A nanobody against a viral head-tail joining protein

The surface this nanobody covers on its target, a viral head-tail joining protein, is made mostly of beta strands, with hydrophobic side chains lying between charged and polar ones. All structures here are computed, and every effect on binding is a prediction rather than a measurement.

Target sequence: MSIFTDAQRKTTEKIQQYGGALRVVRTSPVDEVTGTGGVDTIVGSGKAIQTEYSTRAIDGDKIKVGDKRLLVEASVVLQEDDKVQFAGKIWTVKRIEELNLDGNTRIFAKVQVRA

Starting nanobody: QVQLQESGGGLVQAGESLRLSCAASGGTLSSYTMGWFRQAPGKEREFVASINWSSGKIYAMDFVKGRFTISRDNSKNTLYLQMNSLKPEDTAVYYCAAVTGRSPAFEAKDYDYWGQGTQVTVSS

In silico complex, binder last:
């Protein structure tokens, strides 16, 4: 069990050392009574490393030109269709593959994003 | 080229309110994103909220939801942060910041222009 906790720690350290800031953004509904709402809320943050999809992987359907893969530290909780801010842009999360070798310890996530 | 000056900080008791102002000079704000950051002792500057000046689009950290409201007054070239229900953990130096050509901007390094800061101290 400690080897998976060590793997999580070491991976997080590498992502934090080499990665850029990632923010999880959530839209608040507009409150028509008060006129408040439409405020986007930053509900999570962490680090991620951006990589590219190979030309062979881009099929125009599941993986489109311009899609990026982010290696996201384990502390960041994401769902499909979440918005994230990374590298000065807002991206939509398309797919999440969590590395979770013991079924209990999240090591990191591979996240497909689209602007 | 824009210059920013904060005001409205001070010492208050928990549960009270303060309104911070950030007066801008040296140009129009219409192309700017304006933001509030805070820095508690021993901590890095932390994003609080931002507003795109022309569109009014607001981004805010979850920890201030329902308590702090960012707003602007175009006729006075002034950005505001209304802080209600203040807690001791809100104690920090509050900074006004600006950047052109970027929205959204959530990191201190994204901002080009900064005020000197105003101290907010919340006693229990």
């Amino acid at each position: 069990m400690s080897i998976f906790t060590d793997a999580q720690r070491k991976t997080t350290e590498k992502i934090q050392q080499y990665g850029g800031a990632l923010r999880v953004v959530r839209t608040s509904p507009v409150d028509e009574v008060t006129g408040t709402g439409g405020v986007d809320t930053i509900v999570g943050s962490g680090k991620a490393i951006q990589t590219e999809y190979s030309t062979r992987a881009i099929d125009g359907d599941k993986i489109k030109v311009g899609d990026k893969r982010l290696l996201v530290e384990a502390s960041v909780v994401l769902q499909e269709d979440d918005k994230v801010q990374f590298a000065g842009k807002i991206w939509t999360v398309k797919r999440i593959e969590e590395l979770n070798l013991d079924g209990n310890t999240r090591i990191f996530a591979k996240v497909q994003v689209r602007a | 080229q824009v210059q920013l000056q904060e005001s409205g900080g001070g010492l208050v008791q928990a549960g009270e309110s303060l309104r911070l102002s950030c007066a801008a000079s040296g140009g129009t704000l219409s192309s700017y994103t304006m933001g509030w950051f805070r820095q508690a002792p021993g901590k890095e500057r932390e994003f609080v909220a931002s507003i795109n000046w022309s569109s009014g689009k607001i981004y805010a950290m979850d920890f201030v939801k329902g308590r702090f409201t960012i707003s602007r007054d175009n006729s006075k070239n002034t950005l505001y942060l209304q802080m209600n229900s203040l807690k001791p953990e809100d104690t920090a130096v509050y900074y006004c910041a600006a950047v052109t050509g970027r929205s959204p901007a959530f990191e201190a390094k994204d901002y080009d222009y900064w005020g000197q800061g105003t101290q907010v101290t919340v006693s229990s």

Numbering runs sequentially along each chain, with no antibody scheme. At the start, the nanobody's CDR2 and adjoining framework lie along the target's V39 to V43, with A60 and D62 making backbone hydrogen bonds, while CDR3 reaches the target's R23, Q85 and I90. Each candidate mutates the nanobody and is compared with the working design, the best one so far.

Candidate 1. For K57S/F106L, the predicted effect on binding is strongly unfavorable, and no reliable pose emerges. K57 in CDR2 forms a salt bridge with the target's D40, and F106 in CDR3 rests against the target's R23, I42 and Q85. Serine lacks the charge and leucine the flat ring, so either loss could be responsible.

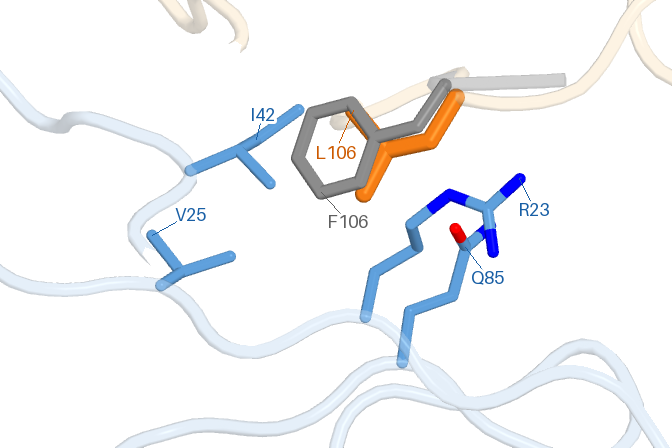
F106L near the target's R23, V25, I42 and Q85, with the old side chain gray, the new one orange and target residues blue. Dashes in these pictures mark polar contacts in a single prediction; the text follows the consensus of the predictions, so the two can differ.

Candidate 2. The mutation is Y59R, and the computed verdict is severely destabilizing for binding. Y59 in CDR2 lies against the target's V25 and D40. Arginine might seem a good partner for the aspartate, but the complex no longer settles, suggesting that the ring matters more than an added charge.

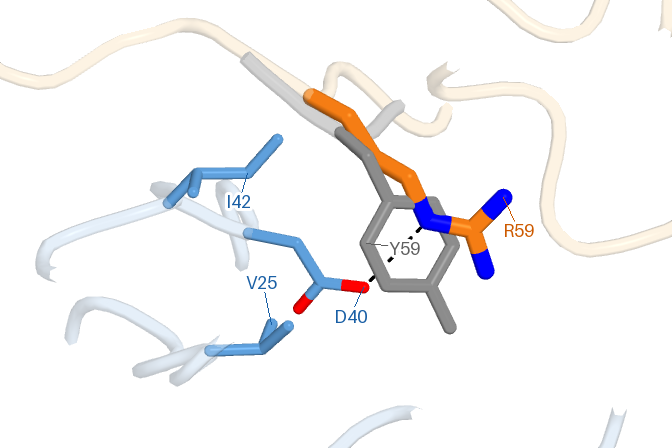
Y59R with the target's V25, D40 and I42.

Candidate 3. With F106E, predicted binding is much weaker than in the working design. Glutamate could in principle pair with the target's R23, yet no dependable pose results. It is probably a poor cover for the target's hydrophobic I42, which the phenylalanine touches.

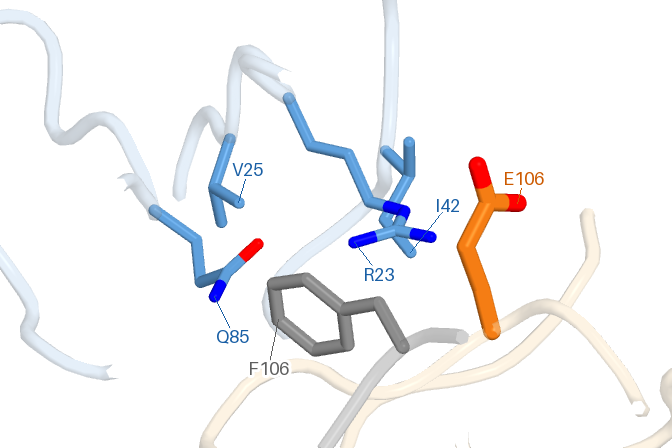
F106E with the target's R23, V25, I42 and Q85.

Candidate 4. The Y59T variant's predicted affinity falls sharply, and its placement is uncertain. Threonine keeps a hydroxyl but is likely too short to span the target's V25 and D40. Like arginine, it lacks tyrosine's broad face.

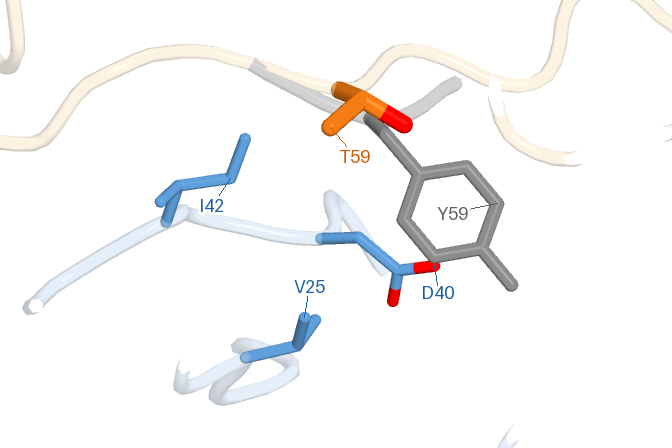
Y59T with the target's V25, D40 and I42.

Candidate 5. What P104T/F106R produces is far weaker modelled binding, with no settled pose. The CDR3 proline that leans on the target's I90 is gone, and a positive charge replaces the ring beside the target's R23. Repulsion is plausible, though the two mutations cannot be separated.

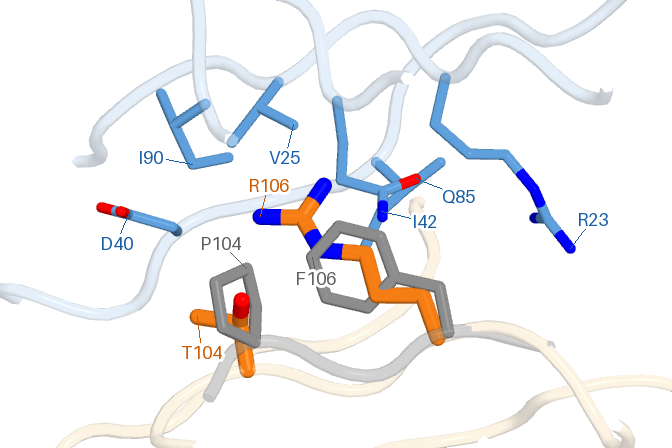
P104T/F106R laid onto the earlier design's pose, with the target's R23, I42, Q85 and I90.

Candidate 6. For Y59R/E107W, the expected effect on binding is very unfavorable, leaving the docking unresolved. Tryptophan cannot reproduce the salt bridge from E107 in CDR3 to the target's R23. But Y59R is already damaging alone, so this says little about position 107.

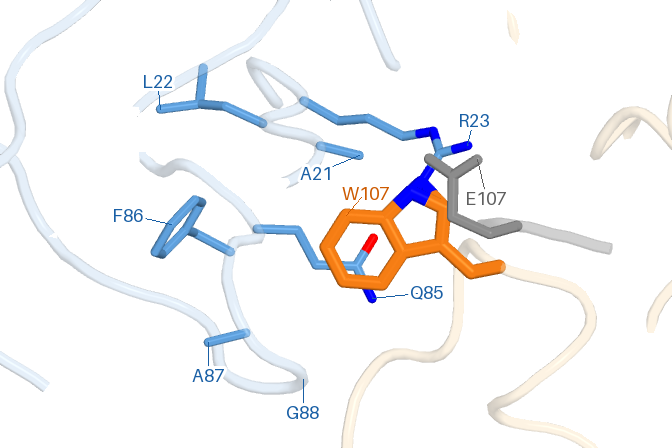
E107W with the target's A21, R23 and Q85.

Candidate 7. The mutation is P104G, and the computed verdict is roughly neutral for binding. Proline's contact with the target's I90 gives way to a backbone hydrogen bond with the target's Q85, while the nanobody's K57 comes near the target's like-charged K83. Gains and losses may cancel, and the working design stays as it is.

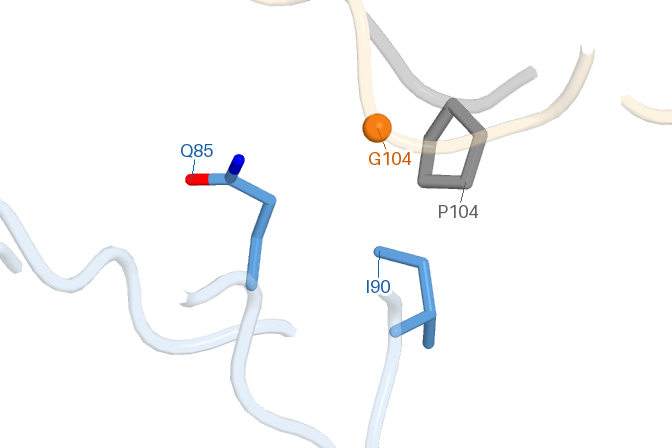
P104G with the target's Q85 and I90.

Candidate 8. With I58T, predicted binding drops far below that of the working design, and the pose becomes unreliable. I58 in CDR2 nestles against the target's V39 and bonds backbone to backbone with the target's D40. The smaller, more polar threonine may offer the valine too little hydrocarbon.

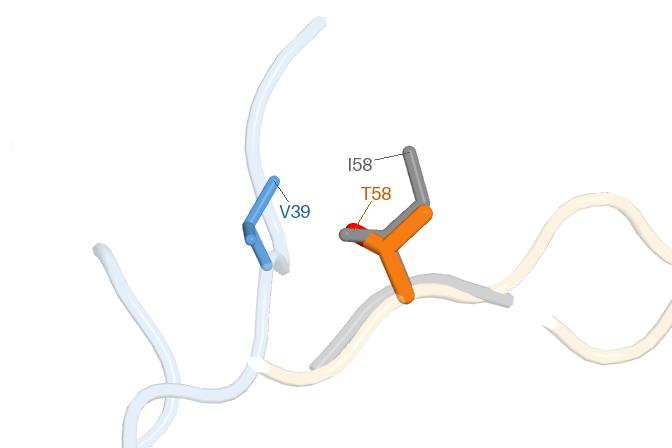
I58T with the target's V39.

Candidate 9. The P104R variant's modelled affinity decreases steeply, with no trustworthy pose. Glycine is tolerated here, so losing proline is unlikely to be the cause. A long, charged side chain may simply not fit beside the target's I90.

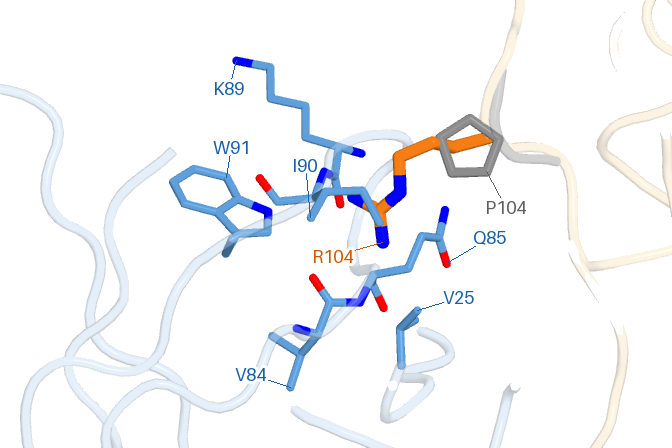
P104R laid onto the earlier design's pose, with the target's Q85, K89 and I90.

Candidate 10. What E107M produces is much weaker predicted binding and an unsettled complex. Methionine is similar in size to glutamate but uncharged. As a lone mutation, it points to the salt bridge with the target's R23 as an important anchor.

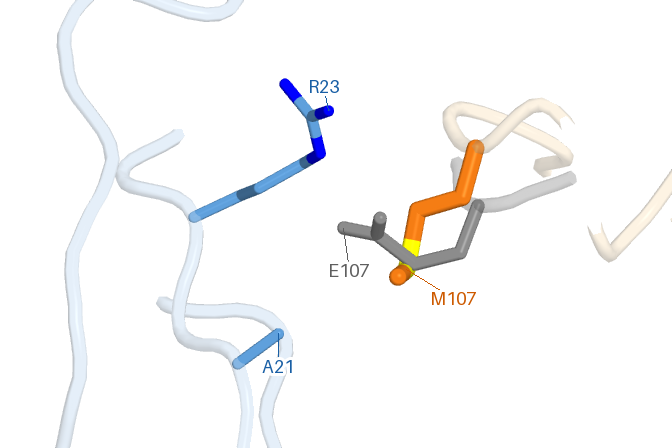
E107M with the target's A21 and R23.

Candidate 11. For I58N, the computed effect on binding is strongly unfavorable, and no clear pose is found. Asparagine, like threonine, puts a short polar group where isoleucine meets the target's V39, presumably a poor match for that nonpolar surface.

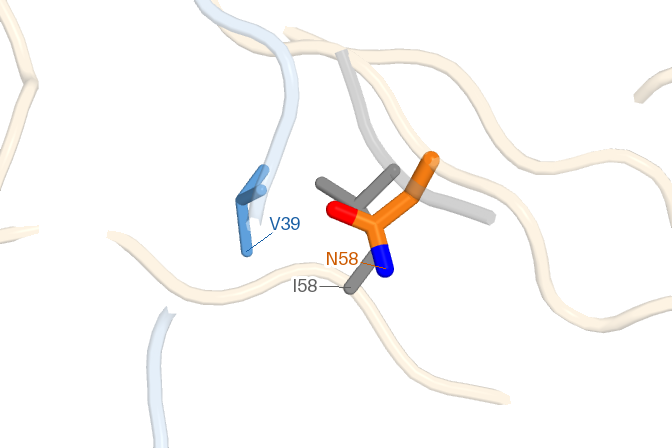
I58N with the target's V39.

Candidate 12. The mutation is I58K, and the predicted verdict is stabilizing for binding. Lysine keeps both the contact with the target's V39 and the backbone bond to the target's D40, so the contacts do not explain the gain. Its hydrocarbon stem may cover the valine as the short polar residues cannot, leaving its charged tip in water. I58K joins the working design.

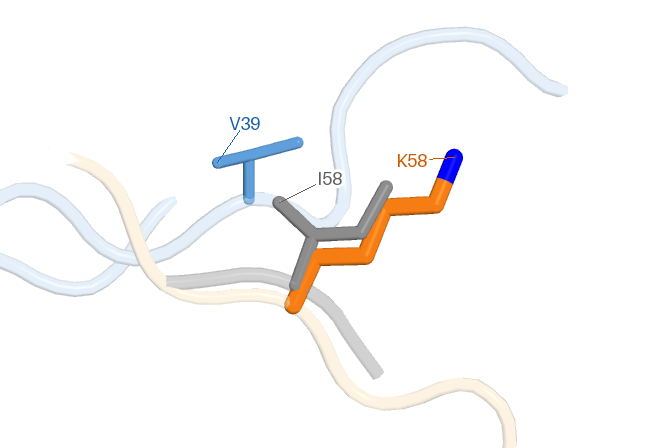
I58K with the target's V39.

Candidate 13. With Y59R/F106L, modelled binding is greatly weakened relative to the new working design, and the placement is doubtful. The rings facing the target's V25 and I42 disappear together. Y59R could account for this by itself, so the cost of leucine remains unknown.

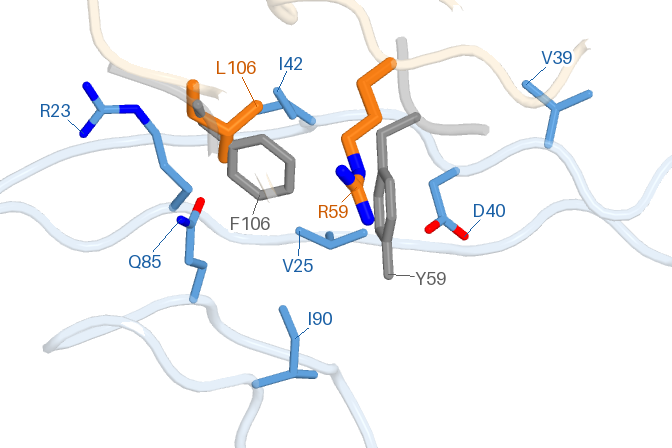
Y59R/F106L with the target's R23, V25, D40, I42 and Q85.

Candidate 14. The A105R/K109Y variant's predicted affinity increases. Neither CDR3 position holds a steady contact beforehand, and now R105 grazes the target's G88 while Y109 brushes the target's A21. The larger side chains may extend the rim of the interface, but such light touches explain little, and neither can take the credit alone. Both are carried forward.

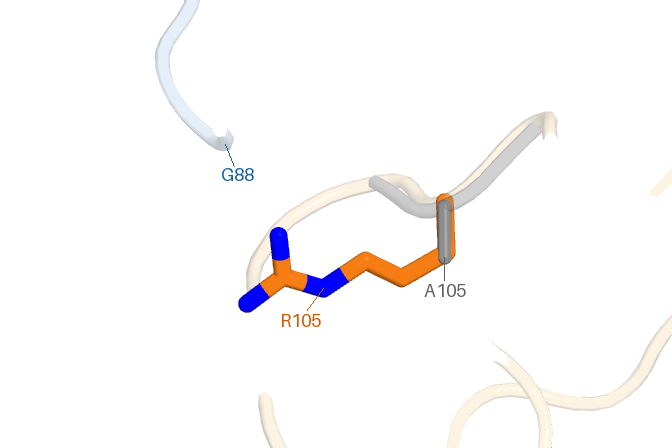
A105R with the target's G88.

Candidate 15. What M34V/P104V produces is tighter predicted binding. Position 34 in CDR1 has no lasting target contact before or after. V104 keeps proline's contact with the target's I90, adds packing and a backbone hydrogen bond with the target's Q85, and bonds backbone to backbone with the target's G88. Nearby, the nanobody's S103 and R105 settle against that glycine, and its Y59 reaches the target's I90.

Valine supplies the backbone NH that proline lacks and the side chain that glycine lacks, which may seat the loop better. A contribution from M34V cannot be excluded, and both enter the working design.

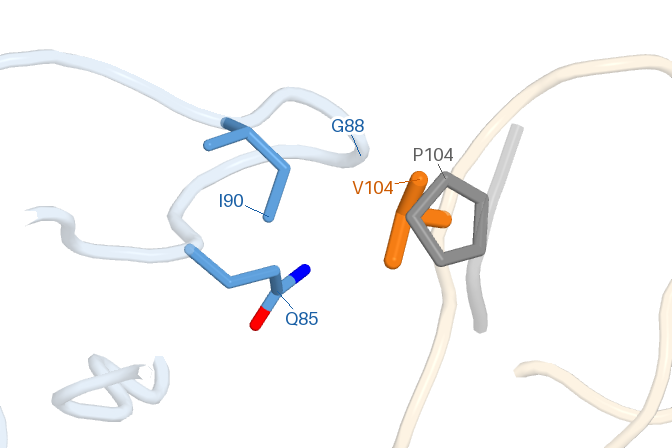
P104V with the target's Q85, G88 and I90.

Candidate 16. For V104Y/Y109T, the predicted effect on binding is heavily unfavorable. Y104 still touches the target's I90 but loses valine's hold on the target's Q85 and G88, and T109 no longer reaches the target's A21. The contacts just gained by the nanobody's Y59, S103 and R105 vanish, although its K57 picks up packing against the target's D40. The bulky ring may push the loop away, but Y109T could share the blame.

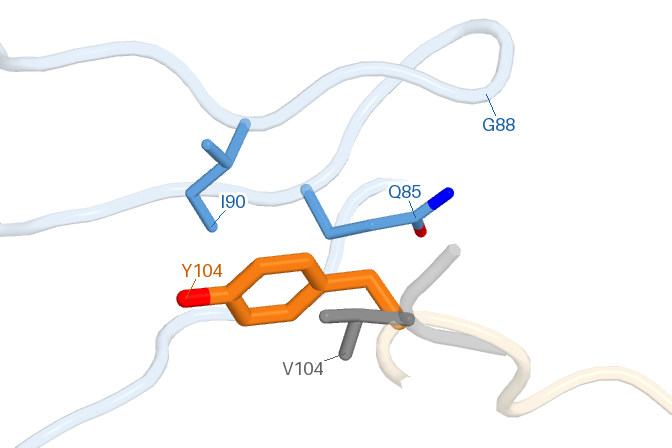
V104Y with the target's Q85, G88 and I90.

Candidate 17. The mutation is Y59R, now in the updated working design, and the computed verdict is strongly destabilizing for binding. Tyrosine here touches the target's I90 as well as V25 and D40, and arginine again yields no credible pose. The gains elsewhere apparently do not make the ring dispensable.

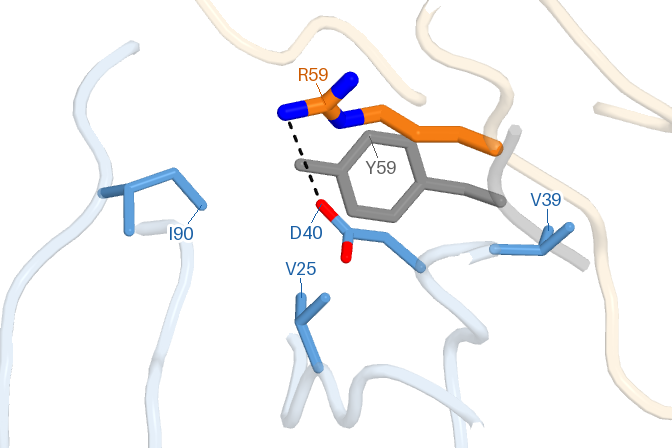
Y59R with the target's V25, V39, D40 and I90.

Candidate 18. With K58W/V104I, expected binding is far weaker than in the working design, and the complex is unresolved. Both mutations add bulk, one beside the target's V39 and the other among the target's Q85, G88 and I90. Either might disturb the backbone hydrogen bonds at its position.

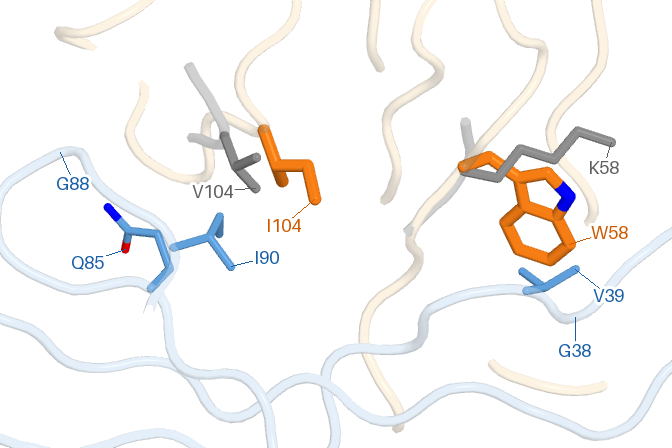
K58W/V104I with the target's V39, Q85, G88 and I90.

Candidate 19. The K58Y variant's predicted affinity decreases greatly, with no convincing pose. A rigid ring may fit poorly against the target's V39 while the backbone stays paired with the target's D40. Position 58 seems to prefer the aliphatic carbons of isoleucine or lysine to both rings and short polar groups.

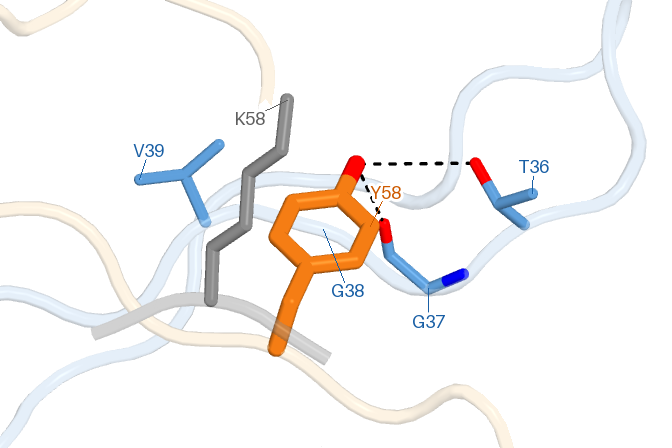
K58Y with the target's G37, G38 and V39.

The best design overall is candidate 15, which carries M34V/I58K/P104V/A105R/K109Y. It is predicted to bind far better than the starting nanobody, with moderate confidence in the modelled interface.

Final nanobody: QVQLQESGGGLVQAGESLRLSCAASGGTLSSYTVGWFRQAPGKEREFVASINWSSGKKYAMDFVKGRFTISRDNSKNTLYLQMNSLKPEDTAVYYCAAVTGRSVRFEAYDYDYWGQGTQVTVSS

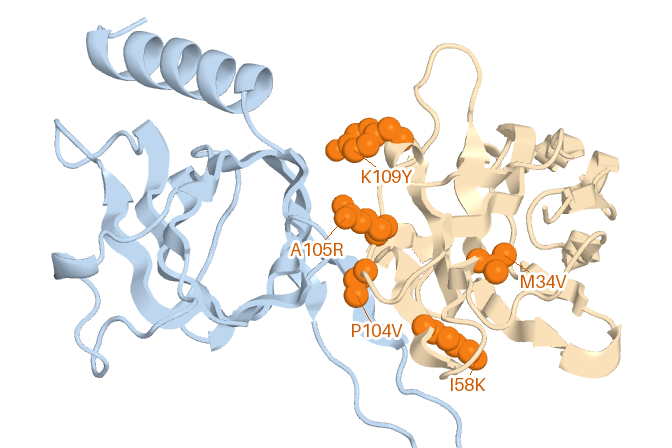
The whole final complex, with the target pale blue, the nanobody pale orange and side chains that differ from the start as orange spheres.

The predictions favor a binder that pairs its backbone with the target's D40 and I42, as nanobody positions 58, 60 and 62 do, while F47 and M61 cover that isoleucine. They favor tyrosine at 59 over the target's V25 and I90, phenylalanine at 106 against the target's R23, I42 and Q85, and glutamate at 107 to pair with that arginine. Lysine does best at 58, beside the target's V39. K57 pairs with the target's D40, though it is never mutated alone.

At nanobody position 104, the models favor a compact residue whose backbone can bond to the target's Q85 and G88, with valine in the best design. V34, R105 and Y109 accompany predicted gains, but only as members of pairs. The changes to avoid are removing the ring at 59 or 106, neutralizing 107, placing short polar or aromatic residues at 58, and crowding 104 with a large side chain.